Designing a minibinder against a Rhizobium signal recognition particle protein

A leucine stands out from one helix of the target site, with small and polar residues around it and a cluster of acidic side chains farther along. The target is a signal recognition particle protein from Rhizobium sp. 60-20, or possibly one domain of it, and the binder is a helical protein of 92 residues. All structures and binding effects described here are inferred by computation, not observed in experiments.

Target sequence: MVILTVGMLGISTPCLAKDSGNLAMQLGRTLAAEQICDLTFDPDAIANFIKKNVPENDMEFSDLVSGSTVLTQSGAQSMSASSKVAFCTQEERVAHSLGFIK

Starting binder: DIKKEIKKLKEKAKELLKNQPDLDENFREFIRELIRFLERLKDDDDLGEKFEKITRFFKRLGKRFIKKAKDDPDKKDIIEVIEQVAQALENL

This is the structural model for those sequences.
């Protein structure tokens, strides 16, 4: 992960957290959007994303993602219509940038 | 009792967000989600099986934040809030 050192510092920070715990929190929010926002994600794209960005020895990652997903889905039940629009607009853009949707 | 303890922890978490503007955004989002969850626990205990999965999420992710922050003296208050929340969630 050292190929494009100069470009990474001078351009926009990637949406991806480098710590796998923070990544699990972010990914769970985005995966929750599949149900909340009526999106359809590519499961192979999700699997490839995890393989590329999460160490194989992080045995808790899947459970952390599941917890973040459930937390987000549970909170969506009390969202206002405006808050739901804002959430879905942002998460659709994130999902597109991660390759989960085209 | 437990509801009163949860209310105290919610207020501590709100003070943390207010008094530490230098907190990184991922940590701030974690604390915001924690506050929202504690507010729902106060008024609604209809979470059932979701409660266990959500509390496990907060406990495990909280331990990771503590591990990252334990050598940073500016994060002592953050660590204390996370530890106190984890303890309170175990007693529910």
């Amino acid at each position: 992960m050292v190929i494009l050192t100069v470009g990474m510092l001078g351009i926009s920070t990637p949406c991806l957290a480098k710590d796998s715990g923070n990544l699990a929190m972010q990914l769970g929010r985005t995966l929750a959007a599949e149900q909340i926002c009526d999106l359809t994600f590519d499961p192979d794209a999700i699997a490839n994303f995890i393989k590329k960005n999460v160490p194989e020895n992080d045995m808790e990652f899947s459970d952390l993602v599941s917890g973040s997903t459930v937390l987000t889905q549970s909170g969506a039940q009390s969202m206002s219509a405006s808050s739901k629009v804002a959430f879905c607009t942002q998460e659709e853009r994130v999902a597109h940038s991660l390759g989960f949707i085209k | 009792d437990i509801k009163k303890e949860i209310k105290k922890l919610k207020e501590k978490a709100k003070e943390l967000l207010k008094n530490q503007p230098d907190l990184d955004e991922n940590f701030r989002e974690f604390i915001r989600e924690l506050i929202r969850f504690l507010e729902r626990l106060k008024d609604d205990d209809d979470l059932g099986e979701k409660f266990e999965k959500i509390t496990r999420f907060f406990k495990r992710l909280g331990k990771r934040f503590i591990k990252k922050a334990k050598d940073d003296p500016d994060k002592k208050d953050i660590i204390e809030v996370i530890e106190q929340v984890a303890q309170a969630l175990e007693n529910l």

The binder approaches with its second and third helices. Its hydrophobic residues cover that leucine, target L71, along with M25 and L64, while its arginines meet target D58, E60 and D63. Each variant is made from, and compared with, the best design so far, called the reference. All changes are in the binder.

Binder F37 rests on target L71, and binder F57 lies across target M25, L64, G67, S68 and L71. What are F37R and F57N likely to do to binding? Likely diminish it greatly. The variant has no reliable bound position, plausibly because polar side chains replace rings that cover a largely nonpolar surface.

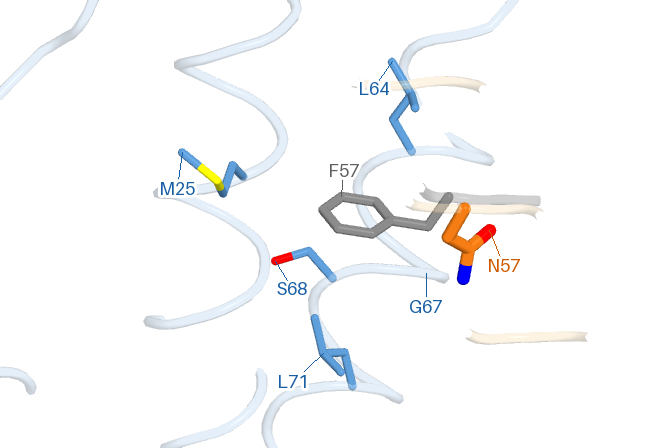
F57N is overlaid on the reference pose by target M25, L64, G67, S68 and L71, with the old side chain gray, the new one orange and the target blue. Each close-up shows one of several predicted models, with close polar atoms joined by dashes; a bond that most other predictions lack is treated as absent in the text.

Binder N26 contacts target N22 and Q26, and binder R40 hydrogen-bonds to target S74. Binder R56 pairs with target D63, and binder R64 with target D58 and E60. Is binding preserved, improved or reduced following N26M, R40W, R56V and R64Q? Sharply reduced, by prediction. M26 and W40 keep contact but lose the hydrogen bonds, V56 has no stable partner, and Q64 bonds to the backbone of target G21. Losing salt bridges to the acidic cluster is a likely cost.

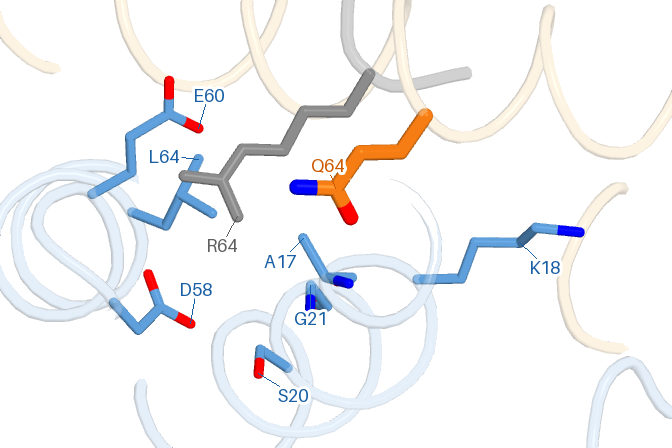
R64Q is shown with target S20, G21, D58, E60 and L64.

Binder E33 forms a salt bridge with target R29, as binder R60 does with target E60 and D63. Do E33R and R60A weaken binding? No, they are predicted to strengthen it, and this variant becomes the reference. The binder shifts: R33 touches target L71 and hydrogen-bonds to T72, despite the like charge of target R29 nearby, and A60 sits against target E60 and L64. The new seating may outweigh the lost salt bridges, though neither change can be credited alone.

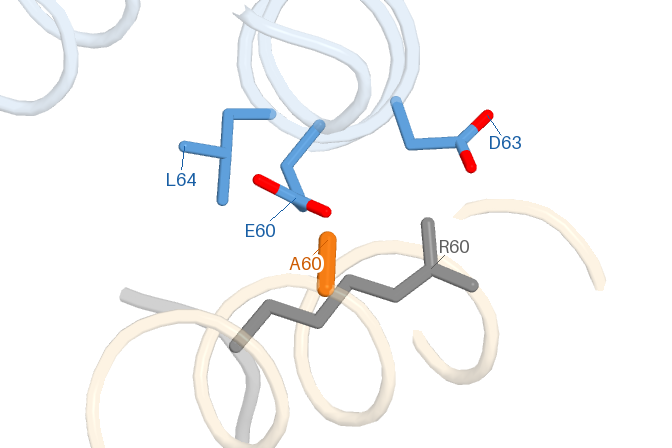
R60A is shown with target E60, D63 and L64.

In helix 2, F30 now covers target M25, G67, S68 and L71, while binder L34 grazes target L71. Would the F30M and L34K variant be preferred for engaging the target? No, the reference is expected to bind far better. No dependable pose emerges. A charge beside the target leucine, together with the loss of a ring, may disrupt the hydrophobic center.

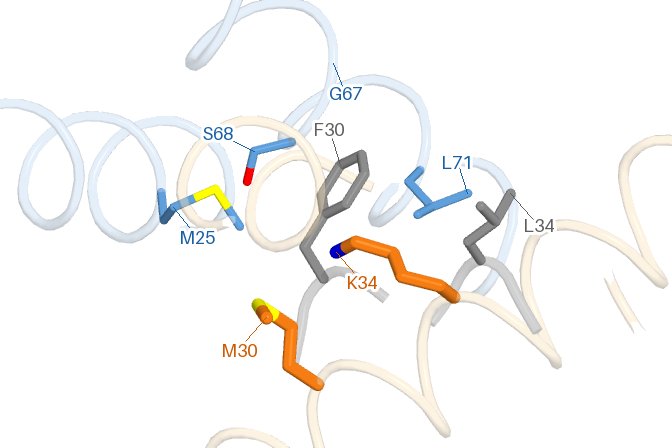
F30M and L34K are overlaid on the reference pose by target M25, G67, S68 and L71.

Binder F30 still covers that patch. Binder F37 touches target L71 and S74, R40 bonds to target S78, and I54 only brushes target V70 and L71. Do F30I, F37A, R40N and I54L leave the target bound more firmly? Yes, more firmly in the prediction, and all are carried into the reference. I30 contacts target M25, A37 makes little contact, and L54 settles on target V70 and L71. N40 hydrogen-bonds to target S78 and the backbone of S74, and touches Q77. Smaller side chains may let helix 2 fit more closely, since binder L34 and L41 now reach target L71 and S74, respectively.

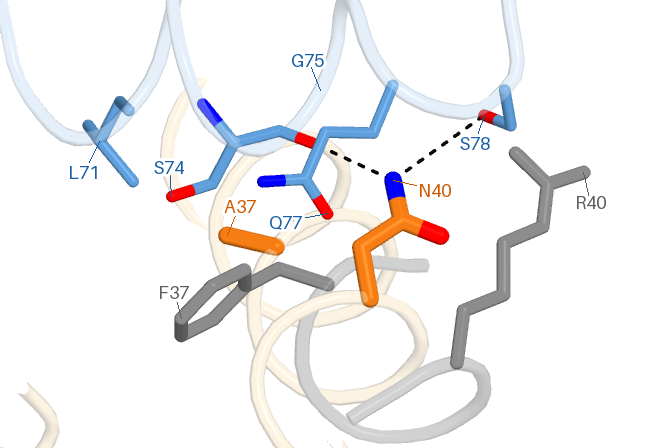
R40N and F37A are shown with target L71, S74, G75, Q77 and S78, the old binder overlaid on the new pose.

Binder D72, in a loop, and P73, in helix 4, make no lasting target contact. What are D72N and P73G likely to do to binding? Likely diminish it. The new residues also stay off the target, yet hydrogen bonds to target T72 and S74 disappear. Local contacts do not explain this, although glycine in place of proline may loosen the fold.

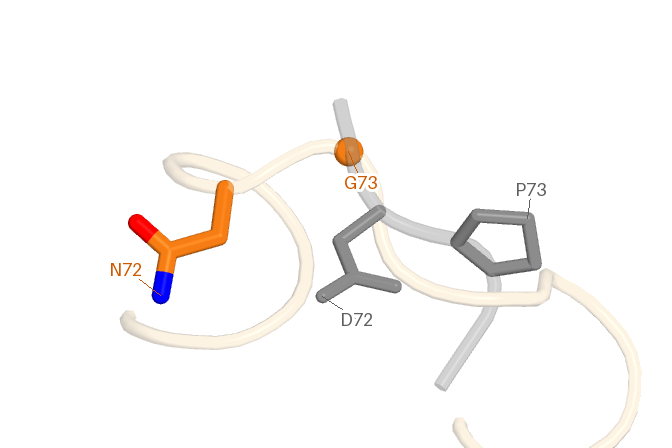
D72N and P73G are shown with the old binder overlaid on the new pose and no target residue nearby.

Binder D1, at the chain's start, and N26, in helix 2, have no stable target partner in the reference. Is binding preserved, improved or reduced following D1S and N26G? Roughly preserved, as modelled, so the reference stays. Neither new residue engages the target, which probably accounts for the tolerance.

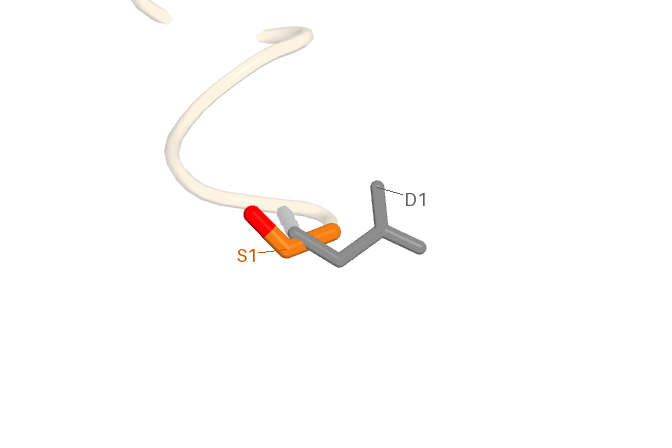
D1S is shown with no target residue nearby.

Binder A37 skims target L71 and S74, and binder L61 rests on target L64. Do A37L and L61I weaken binding? Yes, they are predicted to. L37 makes fuller contact with target L71 and S74, but I61 hardly reaches target L64, and binder L34 and N40 lose their hold on target L71 and S74. Added bulk at position 37 may gain contact at its neighbors' expense.

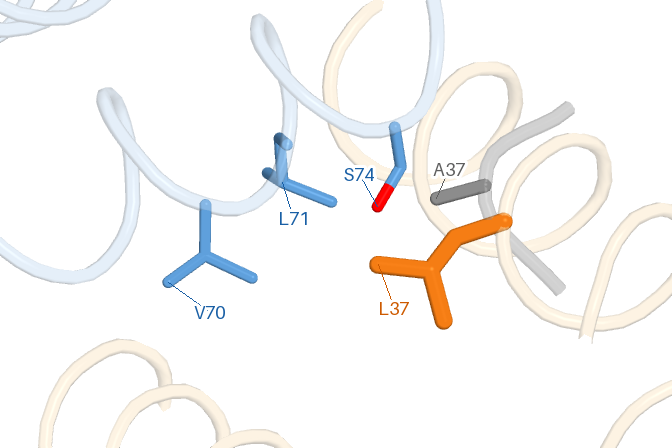
A37L is shown with target V70, L71 and S74.

Binder L34 meets target L71, L54 meets target V70 and L71, R56 meets target D63, and L61 meets target L64. Would a variant with L34I, L54P, R56W and L61V be preferred? No, the reference has far better predicted binding. The variant cannot be placed with confidence. Proline is a natural suspect, since it cannot donate the backbone hydrogen bond that helix 3 needs, but its effect is not isolated.

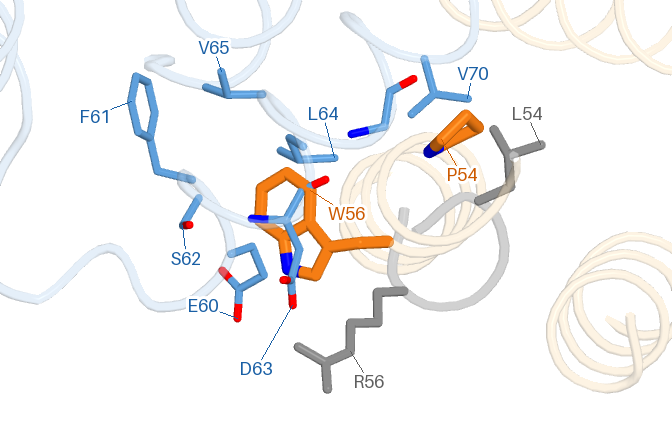
R56W and L54P are overlaid on the reference pose near target E60, D63, L64, G67 and V70.

Binder A37 lies lightly against target L71 and S74, K50 and K53 touch target V70, and K68 pairs with target D19. Do A37P, K50N, K53R and K68Q leave the target bound more firmly? No, much less firmly, by prediction. P37 touches target L71, N50 and R53 stay on target V70, and Q68 hydrogen-bonds to target D19. Binder I30, R33 and L34 all lose contacts, suggesting that proline distorts helix 2. The lost salt bridge may add to the cost.

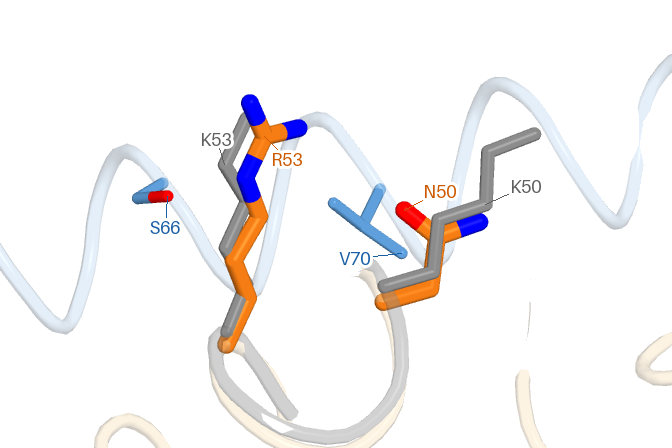
K53R and K50N are shown with target S66 and V70.

Binder R33 bonds to target T72 and L34 leans on target L71, while binder K67 and K68 pair with target E60 and D19. What are R33K, L34A, K67R and K68I likely to do to binding? Likely diminish it severely. R67 keeps its salt bridge, but K33 and A34 only graze target L71, and I68 scarcely meets target D19. The shorter side chains probably give up both packing and polar anchoring.

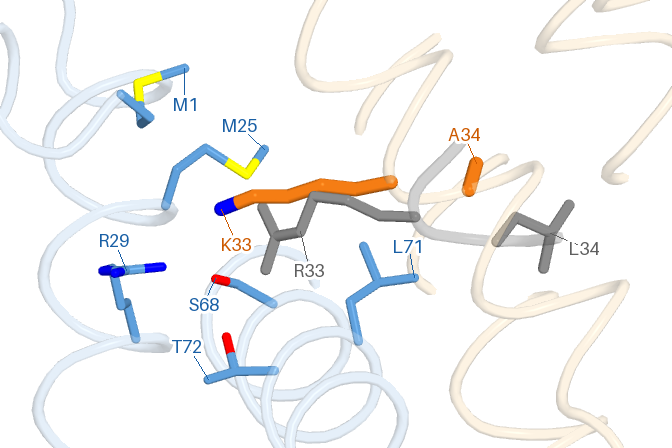
R33K and L34A are shown with target M25, R29, S68, L71 and T72.

Binder I30 sits on target M25, a turn from the bond between binder R33 and target T72. Is binding preserved, improved or reduced following I30A and R33H? Greatly reduced, as computed. A30 only brushes target M25 and L71, and H33 lies on target L71. Binder D24 and N26 gain contacts while N40 loses some, so helix 2 may tip away from target S74 and Q77.

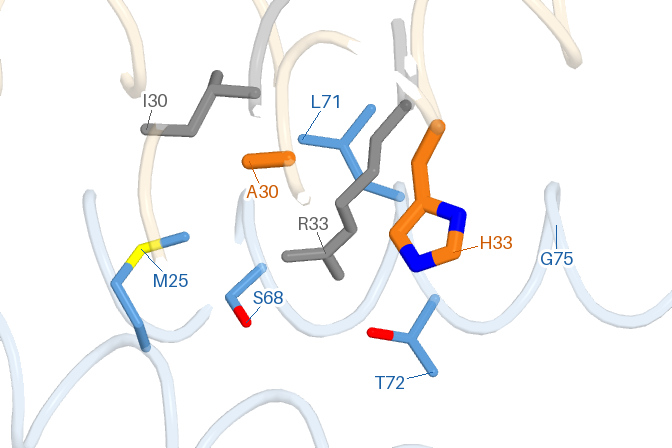
R33H and I30A are shown with target M25, S68, L71, T72 and G75.

Binder R33 bonds to target T72, R36 covers target G75, N40 bonds to target S74 and S78, and K53 touches target V70. Do R33F, R36L, N40D and K53F weaken binding? Yes, predicted binding falls steeply. F33 spreads over target M25, S68 and L71, F53 covers target S66, G67 and V70, and L36 stays on target G75. However, D40 loses the hydrogen bonds, and binder I30, L34 and L41 lose packing. Aspartate lacks asparagine's hydrogen-bond donor, and the rings may displace their neighbors.

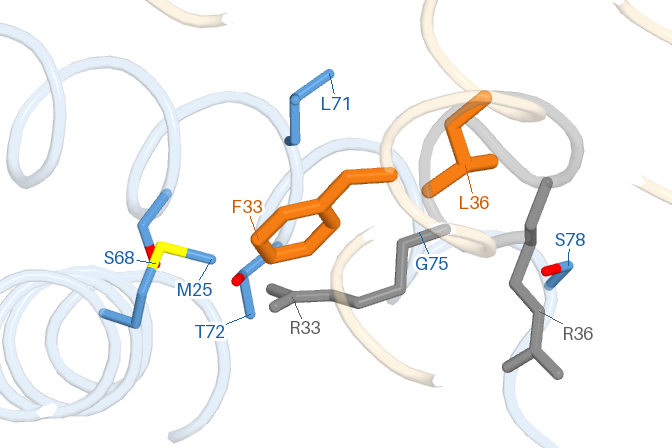
R33F and R36L are shown with target M25, S68, L71, T72, G75 and S78.

Binder R33 and K53 contact target T72 and V70, F57 spans the patch between target M25 and L71, and A60 faces target E60 and L64. Would a variant with R33K, K53Q, F57Y and A60L be preferred? No, the reference is expected to bind much better. The pose shifts. Q53 and L60 keep the same partners, K33 trades the hydrogen bond for contact with target L71, and Y57 leaves that leucine. Extra bulk on helix 3 may unseat helix 2, where I30, L34 and L41 lose contact.

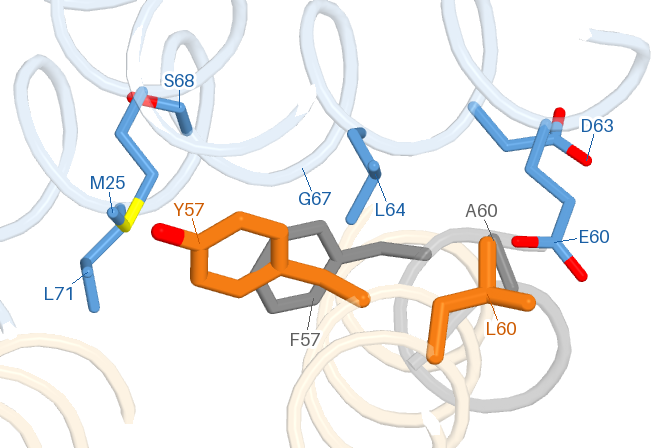
F57Y and A60L are shown with target M25, E60, L64, G67, S68 and L71.

Binder R36 lies over target G75, and binder D44, in a loop, just reaches target Q77. Do R36Q and D44Q leave the target bound more firmly? No, about as firmly in the prediction, and the reference is kept. Q36 hydrogen-bonds to target S78, and Q44 to target Q77. Such bonds at the rim may do little more than replace bonds to water.

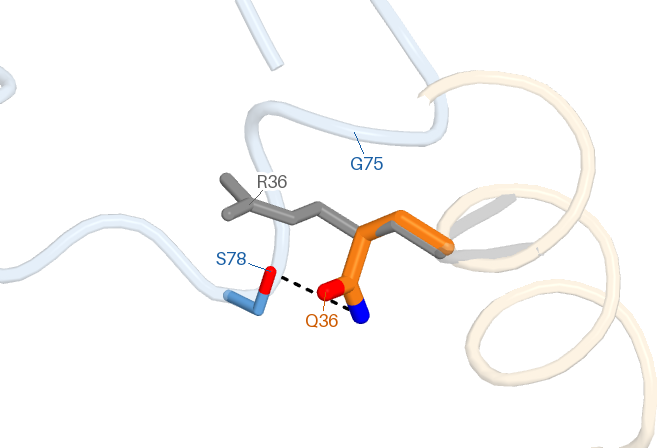
R36Q is shown with target G75 and S78.

Binder I30 touches target M25, while binder R64 bonds to target S20, rests on G21 and L64, and pairs with D58 and E60. What are I30L and R64K likely to do to binding? Likely diminish it greatly. L30 still meets target M25, and K64 keeps its bonds to target S20 and D58 but loses the E60 salt bridge. Binder N40 and L41 also lose packing. Arginine's broad charged group, isoleucine's shape, or both may matter.

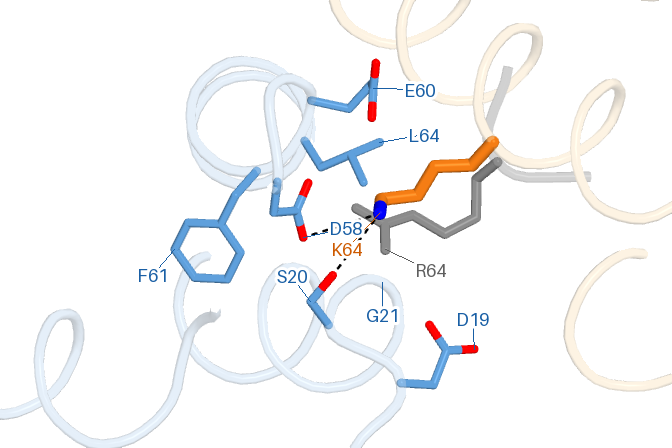
R64K is shown with target S20, G21, D58, E60 and L64.

Binder R36 covers target G75, and binder F57 sits among target M25, L64, G67, S68 and L71. Is binding preserved, improved or reduced following R36H and F57W? Much reduced, by prediction. H36 bonds to target S78, and W57 stays on the patch and bonds to target S68, but binder R33, L34 and N40 lose contacts. Since position 36 tolerates glutamine, the larger ring is the likelier cause, perhaps by propping helix 2 away.

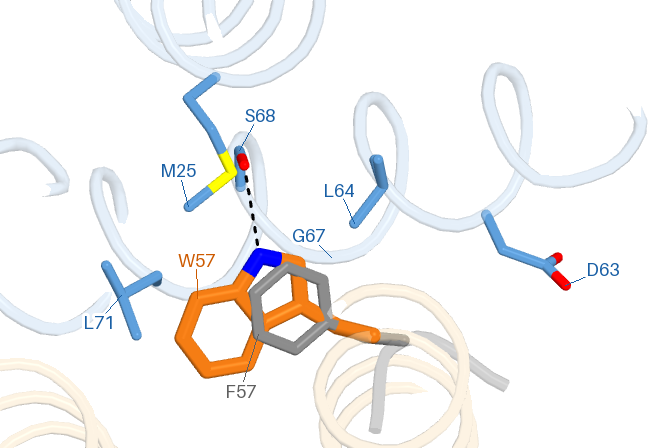
F57W is shown with target M25, D63, L64, G67, S68 and L71.

The best design overall combines E33R and R60A with F30I, F37A, R40N and I54L. It is predicted to bind far better than the starting design, and its interface is modelled with confidence.

Final binder: DIKKEIKKLKEKAKELLKNQPDLDENFREIIRRLIRALENLKDDDDLGEKFEKLTRFFKALGKRFIKKAKDDPDKKDIIEVIEQVAQALENL

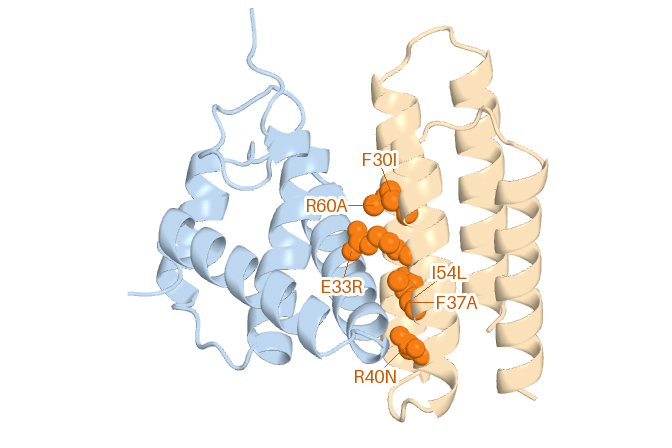
The final complex is shown with the target pale blue, the binder pale orange and the side chains that differ from the start as orange spheres.

The predictions favor a closely fitted hydrophobic center on target M25, L64, V70 and L71. The binder supplies phenylalanine at 57, isoleucine at 30 and leucines at 34, 54 and 61, with small alanines at 37 and 60. Around this center they favor polar side chains of the right reach: arginine at 33 for target T72, asparagine at 40 for target S74 and S78, arginine at 64 for target D58 and E60, and lysines at 67 and 68 for target E60 and D19. Binder positions 36 and 44 appear more forgiving.

Because the changes come in groups, these single-position preferences are inferences. The predictions argue against charge in the hydrophobic center, proline within the contact helices, larger rings at 57, and stripping away the positive charges that face the acidic cluster. A new contact appears to be a poor trade when it loosens helix 2 from the stretch between target L71 and S78.